# Designing an antibody Fv against an ArsR family regulator

The target is an ArsR family transcriptional regulator from Cryobacterium: MVRLMARRSGAGIVRFLVLRGAMTIDEIATSTRASERTVRRHLEGLKDCNLVDELANSDSPDASRFVANNRIIAAAAAGHVDFVLGR

The starting Fv, numbered sequentially along each chain, is: VH: EVQLVESGGGLVQPGRSLRLSCAASGFTIGSYFMHWVRQAPGKGLEWVSGIVVFLDLSGYADSVKGRFTISRDNAKNSLYLQMNSLRAEDTALYYCAKSDFNNDYGARIFDVWGQGTMVTVSS VL: DIQMTQSPSSVSASVGDRVTITCRATQGIDKYLAWYQQKPGKAPKLLIYAADTLQSGVPSRFSGSGSGTDFTLTISSLQPEDFATYYCQQTLQLPLTFGGGTKVEIK

A model of the two together, with the target as the first chain:
Amino acid sequence: MVRLMARRSGAGIVRFLVLRGAMTIDEIATSTRASERTVRRHLEGLKDCNLVDELANSDSPDASRFVANNRIIAAAAAGHVDFVLGR
Amino acid sequence: EVQLVESGGGLVQPGRSLRLSCAASGFTIGSYFMHWVRQAPGKGLEWVSGIVVFLDLSGYADSVKGRFTISRDNAKNSLYLQMNSLRAEDTALYYCAKSDFNNDYGARIFDVWGQGTMVTVSS
Amino acid sequence: DIQMTQSPSSVSASVGDRVTITCRATQGIDKYLAWYQQKPGKAPKLLIYAADTLQSGVPSRFSGSGSGTDFTLTISSLQPEDFATYYCQQTLQLPLTFGGGTKVEIK
């Protein structure tokens, strides 16, 4: 899990989601100053390891929001502090 | 018993500084999202700042960015709000509040509140 | 930022009345909404989270509904201890924002 996150370079996105809450790809891209394509690639990796979940938006499906899985992140932080702290 | 107790409020002149404290008991703040929420006399609730303590990640309302700093001392199980360049519109009762971290819908709700400490900014 | 609009600003009601309070968000917030009760001189108390989930210890006469942008708090039969100000809050993202409050007064 931690090795997958490090390989995906997604720690910055996870930290934003933990602090800021549920965010669209556009909001994440703006906040991290990354392209939407890069953000989407990282989010897929983070979803695959259950660090992030996708909230469907029935009113605007293109603006689905992504939220950190706080329970899993808290457990990972207890075991692998360096990744969660962005090291 | 889970409890939050704020202190450090008072009467201060505009442009001055004040530091609020919040002592937690019955739980360890290190595992939670901790917040300051304020309420001007006779007015509604306004979120001021929050910190995800174990990640050292802080956020601020636009009205206080650059003037207020949230911090903590894990050894004292305490949360702080340093308030600089105070303005009349900062006059409010300041609450310390806790959010559970492990609840998908609950991470940013306030399930425990202190009694509040009053800050009055007046000439 | 997501703004929350709450109505009415006040309501005058009698014991036993059904009271309905509404809250609207400027953007879709799914079910990321909480309701609080605040009595004079006291801190707010969490009533409902996730739009419709009752907090432990809260009487069943309180209920919440809604998803997306439109939300409702209902008190099915108002009791004397329910005279208070009620606030909604979006819990989706920072900055966390509250409705302006609804004061429920005894008639």

All structures and binding changes here are computed predictions, not laboratory measurements.

## Heavy-chain L57K and G59V

In CDR-H2, Leu57 rests against target Arg15 and Leu19, while Gly59 grazes Leu19. Is a candidate with L57K and G59V predicted to retain less affinity than the starting design?

Yes, far less. Both new side chains meet Leu19, but the Arg15 contact disappears. Lysine may be unwelcome beside a positive arginine, though valine could share the blame.

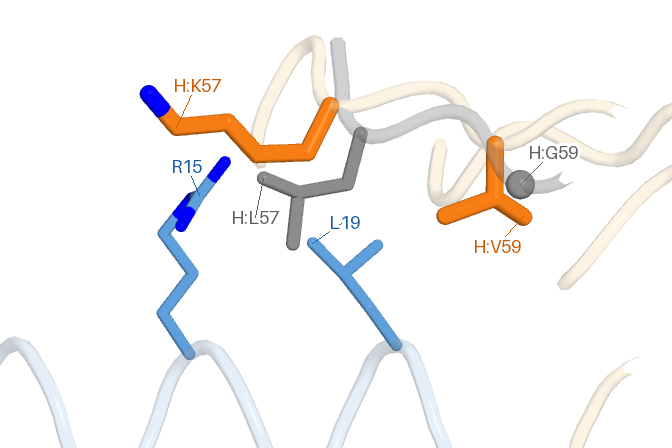
Heavy-chain L57K and G59V near target Arg15 and Leu19, with old side chains gray, new ones orange and target residues blue. Throughout, dashed lines are the polar contacts of just the one model drawn; the text goes by what most predictions agree on, which may be fewer bonds.

## Heavy-chain L57R, N102F and R108N

Besides Leu57, this candidate replaces two CDR-H3 residues: Asn102, which brushes target Asn70, Arg71 and Ala74, and Arg108, which hydrogen-bonds to the target's Val18 backbone. What is the net effect on predicted binding?

A large loss. No reliable pose emerges, so charge repulsion at Arg15 and a missing backbone bond are only possible causes.

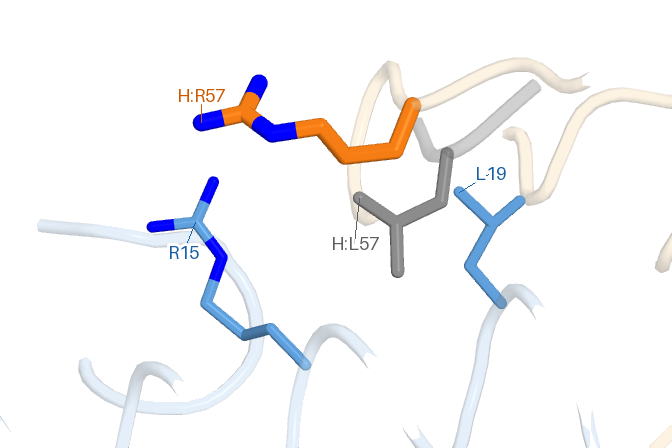
Heavy-chain L57R with target Arg15 and Leu19.

## Heavy-chain F33Y and F54Y

Phe33 in CDR-H1 skims target Val18 and Leu19, and Phe54 in CDR-H2 lies on Ala74 and Ala77. True or false: making both tyrosine favors predicted binding.

False; it is about the same. Tyr54 shifts to Ile73 and Ala74, and neither added hydroxyl finds a target partner.

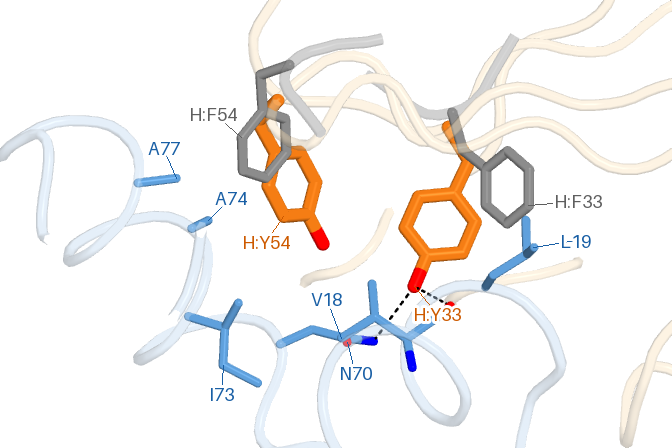
Heavy-chain F54Y and F33Y with target Val18, Leu19, Ile73, Ala74 and Ala77.

## Heavy-chain S58A and light-chain Y32D

Heavy-chain Ser58 grazes target Leu19, and light-chain Tyr32 in CDR-L1 leans on target Leu55. What verdict describes the predicted consequence of replacing both?

Decline. Ala58 behaves like the serine, but Asp32 loses touch with the target. A short, charged side chain is probably poor cover for leucine.

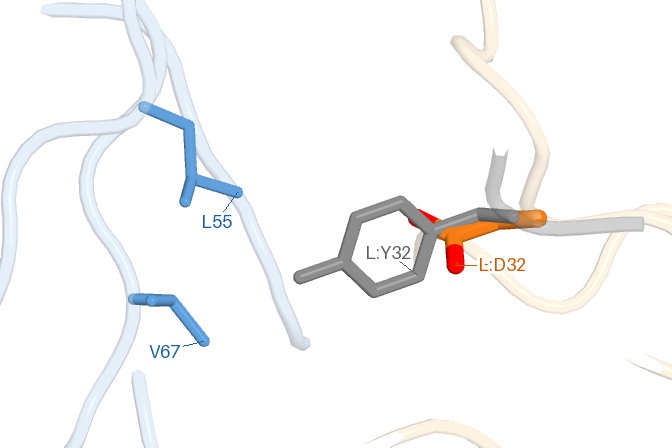
Light-chain Y32D with target Leu55 and Val67.

## Heavy-chain L57I and F101G

Leu57 sits on target Arg15 and Leu19. Phe101 in CDR-H3 contacts Val18, Asn70 and Ala74, and its backbone bonds to Asn70. How does predicted binding shift, if at all?

It shifts downward. Ile57 keeps both partners, while Gly101 keeps only the backbone bond. Lost packing with nothing to replace it is a plausible cause.

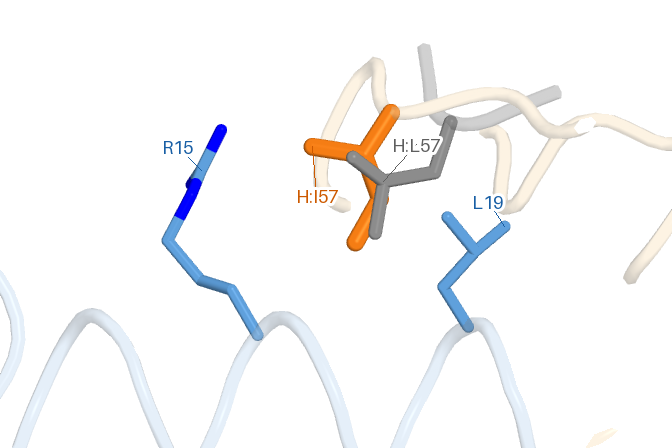
Heavy-chain L57I with target Arg15 and Leu19.

## Heavy-chain V52A and light-chain L94Y

Heavy-chain Val52 touches target Val18 and Leu19. Light-chain Leu94 in CDR-L3 lies against Leu19 and Arg20, bonding backbone to backbone with the latter. Does the modelled candidate gain or lose affinity?

It loses affinity. Ala52 scarcely reaches Val18, and Tyr94 keeps the backbone bond but packs only against Leu19. Both substitutions may loosen the fit around this helix.

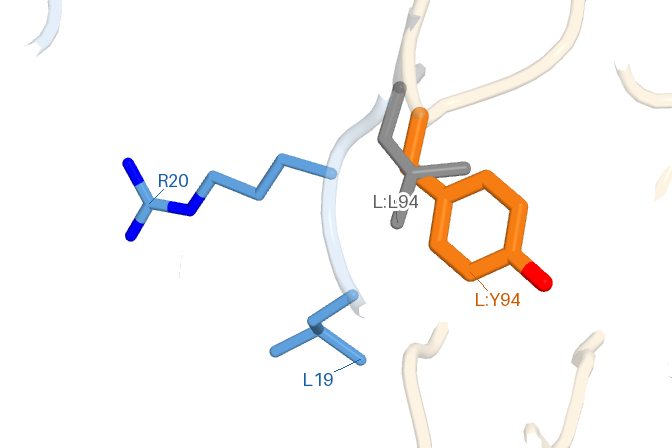
Light-chain L94Y with target Leu19 and Arg20.

## Heavy-chain F54A and light-chain D30Y

Heavy-chain Phe54 covers target Ala74 and Ala77, whereas light-chain Asp30 in CDR-L1 just brushes target Leu55. Is this candidate expected to retain less affinity?

No, it holds more and becomes the working design, carrying both substitutions forward. Ala54 leaves the target, while Tyr30 spreads across Leu55, Ala56, Asn57 and Arg65. The broad ring likely suits these loops better than a small carboxylate, though neither change is tested alone.

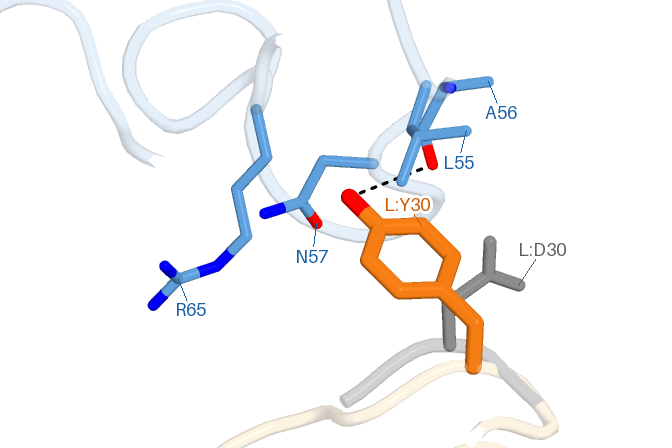
Light-chain D30Y with target Leu55, Ala56, Asn57 and Arg65.

## Heavy-chain S31G and D104N

Neither Ser31 in CDR-H1 nor Asp104 in CDR-H3 makes lasting contact with the target. What is the net effect of these substitutions on the working design's predicted binding?

Essentially none. Gly31 stays clear and Asn104 only grazes target Asn70, so the interface gains little.

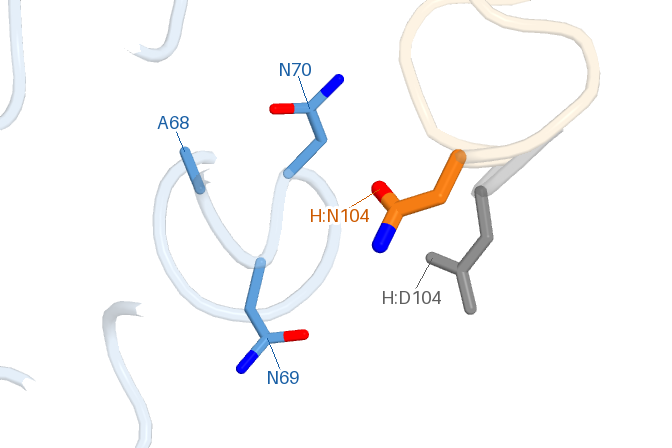
Heavy-chain D104N with target Ala68, Asn69 and Asn70.

## Light-chain Q27W and Q93W

Gln27 in CDR-L1 hydrogen-bonds to target Arg65, and Gln93 in CDR-L3 to the target's Ala22 backbone. True or false: two tryptophans would favor predicted binding.

False; they strongly disfavor it. Trp27 lies on Arg65 and Trp93 on Ala22, Met23 and Glu27, but both hydrogen bonds vanish. Bulk seems a poor exchange for them.

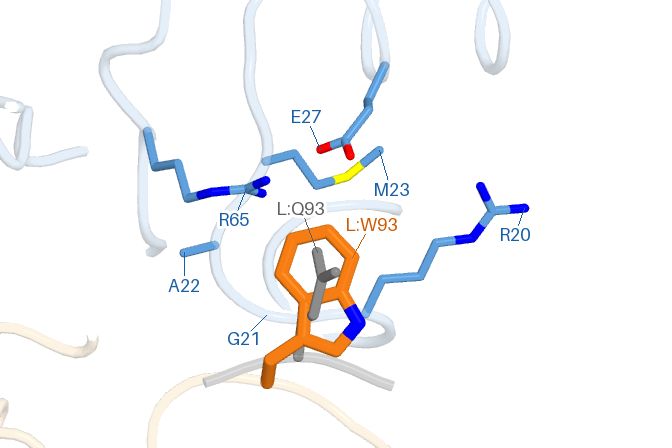
Light-chain Q93W with target Ala22, Met23, Glu27 and Arg65.

## Heavy-chain F33L and G59E

Phe33 lightly touches target Val18 and Leu19, and Gly59 lightly touches Leu19. What change in binding is predicted?

None. Leu33 loses contact, while Glu59 meets Leu19 and forms a salt bridge with target Arg20. The effects may cancel, or the bridge may barely repay the cost of shedding water.

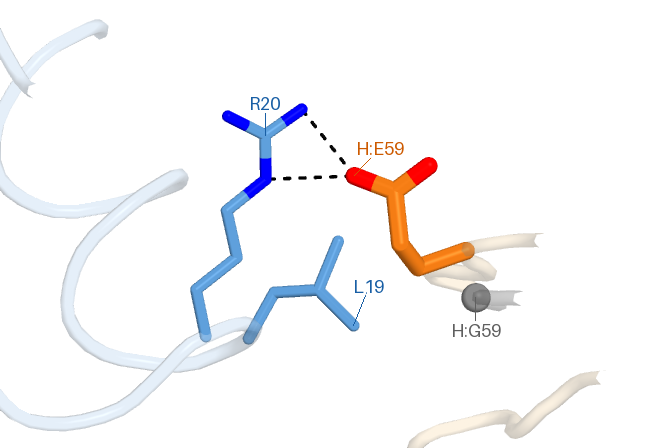
Heavy-chain G59E with target Leu19 and Arg20.

## Heavy-chain S58R and F101Y

Ser58 skims target Leu19, and in the working design Phe101 rests on Ala74. Which way, if any, does computed binding move?

It stays about level. Arg58 remains peripheral and Tyr101 moves onto target Ile73, apparently trading one contact for a similar one.

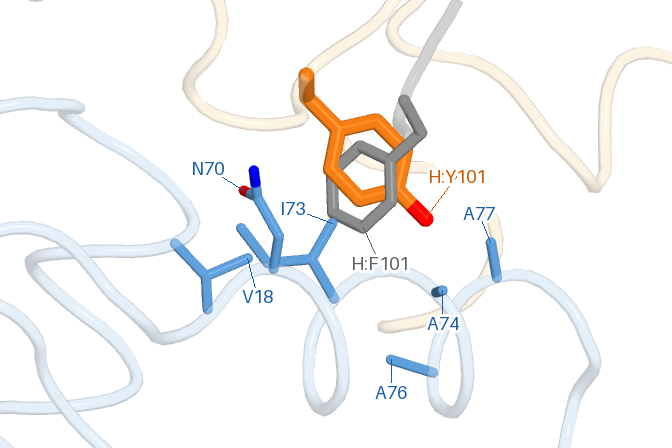
Heavy-chain F101Y with target Asn70, Ile73 and Ala74.

## Heavy-chain A54L and G59Y, light-chain Q93H

Heavy-chain Ala54 is clear of the target, heavy-chain Gly59 grazes Leu19, and light-chain Gln93 bonds to the Ala22 backbone. Is affinity predicted to be lost or gained?

Lost. Yet Leu54 reaches target Ala74, Tyr59 covers Leu19 and hydrogen-bonds to Arg20, and His93 keeps the Ala22 bond while adding one to Arg65. These contacts do not explain the decline.

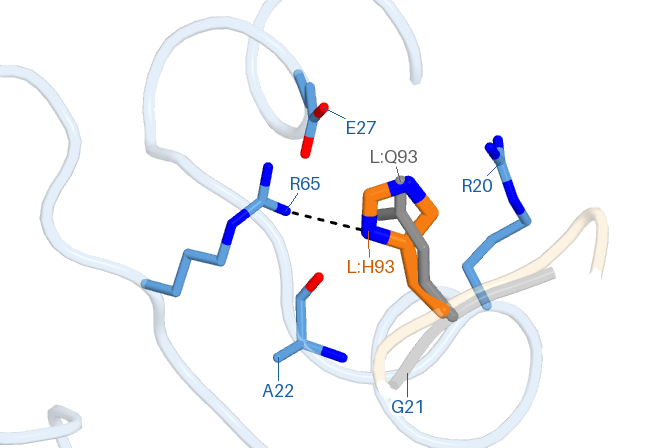
Light-chain Q93H with target Gly21, Ala22 and Arg65.

## Heavy-chain F33W, L57H and R108P

Phe33 brushes target Val18 and Leu19, Leu57 lies on Arg15 and Leu19, and Arg108 bonds to the Val18 backbone. Does this candidate keep less predicted affinity than the working design?

Yes, much less. Trp33 reaches Leu19 and His57 keeps both partners, but Pro108 leaves the target. Proline cannot donate a hydrogen bond and may reshape the loop, making it the likeliest culprit.

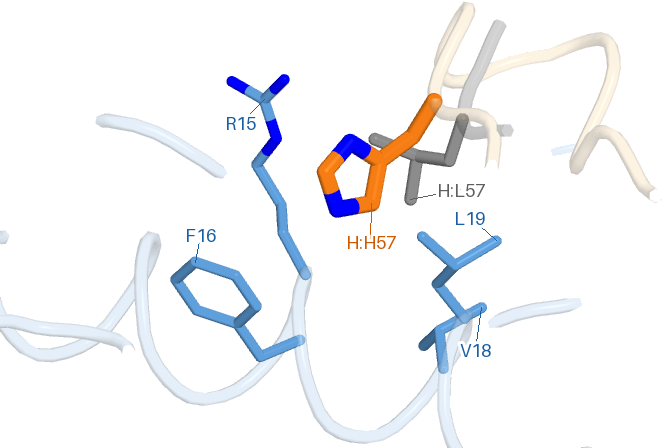
Heavy-chain L57H with target Arg15 and Leu19.

## Light-chain Q93K and L94Q

Gln93 bonds to the target's Ala22 backbone, and Leu94 holds Leu19 and Arg20. What is the expected net effect on binding?

About none. Lys93 forms a salt bridge with target Glu27, perhaps offset by the lost Ala22 bond and the nearby positive Arg65. Gln94 preserves leucine's contacts and adds a bond to the Leu19 backbone.

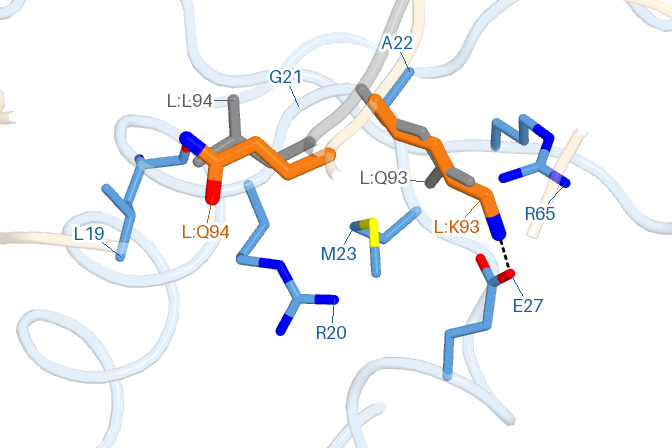
Light-chain Q93K and L94Q with target Leu19, Arg20, Glu27 and Arg65.

## Heavy-chain L57W and S58E, light-chain Q93A

Heavy-chain Leu57 spans target Arg15 and Leu19, heavy-chain Ser58 skims Leu19, and light-chain Gln93 bonds to Ala22. True or false: these substitutions favor modelled binding.

False; they disfavor it. Trp57 exchanges Leu19 for Val18, Glu58 stays marginal, and Ala93 gives up the hydrogen bond. Either lost contact could be responsible.

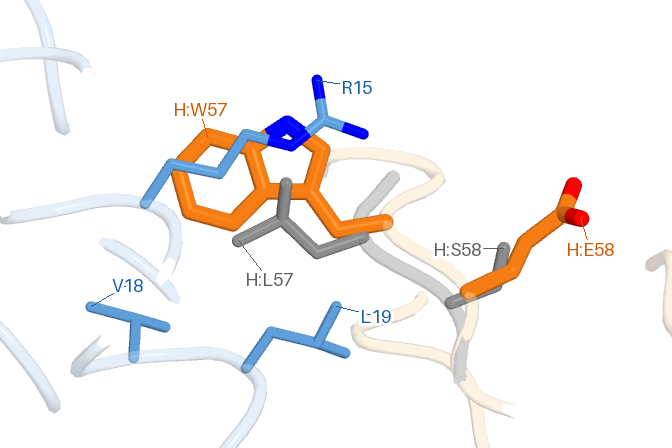
Heavy-chain L57W and S58E with target Arg15, Val18 and Leu19.

## Heavy-chain N102F, light-chain L92F and L94I

Heavy-chain Asn102 grazes target Asn70. Light-chain Leu92 touches Ala22 and Arg65, light-chain Leu94 touches Leu19 and Arg20, and both make backbone bonds to the target. Which word sums up the predicted consequence?

Decline. Phe102 reaches target Ala74, Phe92 adds Leu55, and Ile94 keeps its contacts. However, light-chain Gln27 loses its bond to Arg65, possibly because Phe92 crowds that arginine.

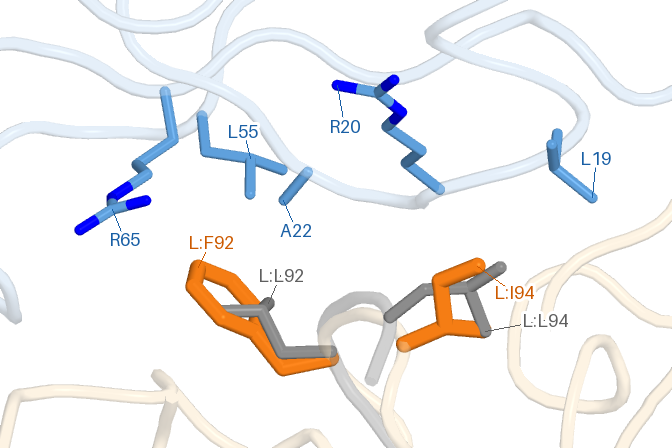
Light-chain L92F and L94I with target Leu19, Arg20, Ala22, Leu55 and Arg65.

## Heavy-chain G30S, F101A and D104N

Gly30 in CDR-H1 and Asp104 make no lasting target contact, while Phe101 rests on Ala74. How, if at all, does predicted binding shift?

It shifts upward, and all three substitutions enter the working design. Ser30 and Ala101 touch the target only lightly. Asn104 settles against Val67 and Ile73 and hydrogen-bonds to Asn70 and the Ala68 backbone, which suits an amide that both donates and accepts. Since D104N did little alongside S31G, removing the Phe101 ring may be what lets the loop approach.

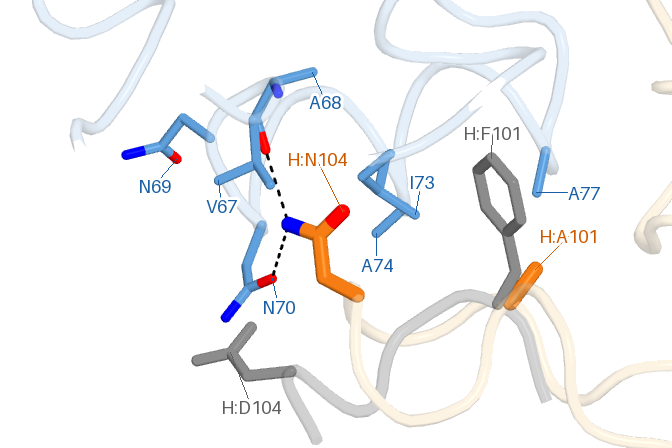
Heavy-chain D104N and F101A with target Val67, Ala68, Asn70, Ile73 and Ala74.

## Heavy-chain S30T and A101V, light-chain L94F

Heavy-chain Ser30 grazes target Ala77, heavy-chain Ala101 skims Ile73, Ala74 and Ala77, and light-chain Leu94 holds Leu19 and Arg20. Does this candidate gain or lose predicted affinity against the new working design?

It loses a great deal. Thr30 and Phe94 keep their predecessors' contacts, but Val101 presses on Ala77, and heavy-chain Asn104 loses Val67 and Ala68. The branched valine may push CDR-H3 out of place.

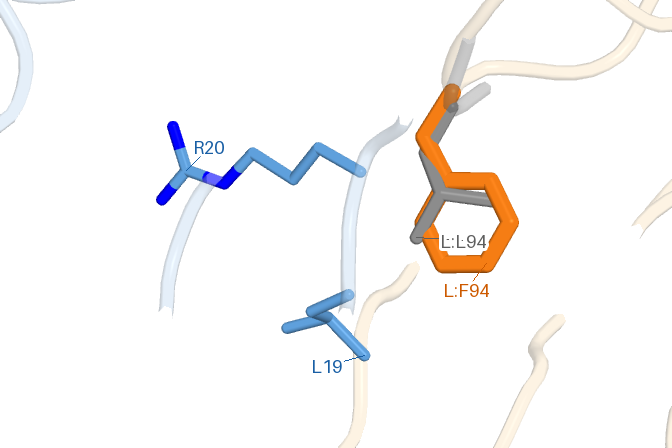
Light-chain L94F with target Leu19 and Arg20.

## The resulting design

The best design carries heavy-chain G30S, F54A, F101A and D104N with light-chain D30Y. It has a confidently modelled interface and is predicted to bind far better than the start.

Its sequence is: VH: EVQLVESGGGLVQPGRSLRLSCAASGFTISSYFMHWVRQAPGKGLEWVSGIVVALDLSGYADSVKGRFTISRDNAKNSLYLQMNSLRAEDTALYYCAKSDANNNYGARIFDVWGQGTMVTVSS VL: DIQMTQSPSSVSASVGDRVTITCRATQGIYKYLAWYQQKPGKAPKLLIYAADTLQSGVPSRFSGSGSGTDFTLTISSLQPEDFATYYCQQTLQLPLTFGGGTKVEIK

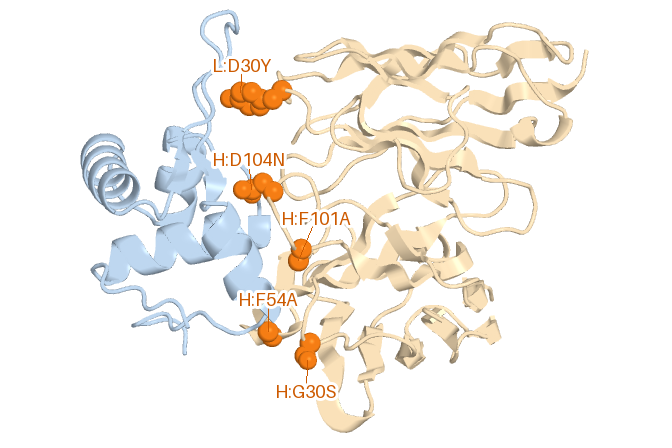
The final complex, with the target pale blue, the binder pale orange and side chains that differ from the start as orange spheres.

## What this target wants from a binder

Around target Arg15 to Arg20, the predictions favor medium-sized aliphatic side chains at heavy-chain Val52 and Leu57 and light-chain Leu94, although glutamine is tolerated at 94. Heavy-chain Arg108 supplies a hydrogen bond to the Val18 backbone.

Near target Ala22, Leu55 and Arg65, they favor light-chain tyrosines at 30 and 32, Leu92 with its backbone bond, and hydrogen-bonding glutamines at 27 and 93. From target Val67 to Ala77, they favor a neutral amide at heavy-chain 104 together with alanine at 101. Heavy-chain Phe33 also meets Ala77, and heavy-chain Leu55 reaches Ala76, Phe83 and Arg87.

The predictions argue against positive charge at heavy-chain 57, replacing heavy-chain Arg108, aromatic rings at light-chain 94 and tryptophans in place of the two glutamines. Because substitutions always come in groups, each preference is an inference. Extra contacts or a new salt bridge do not reliably improve predicted binding, and both gains pair a newly engaged side chain with the removal of a phenylalanine ring.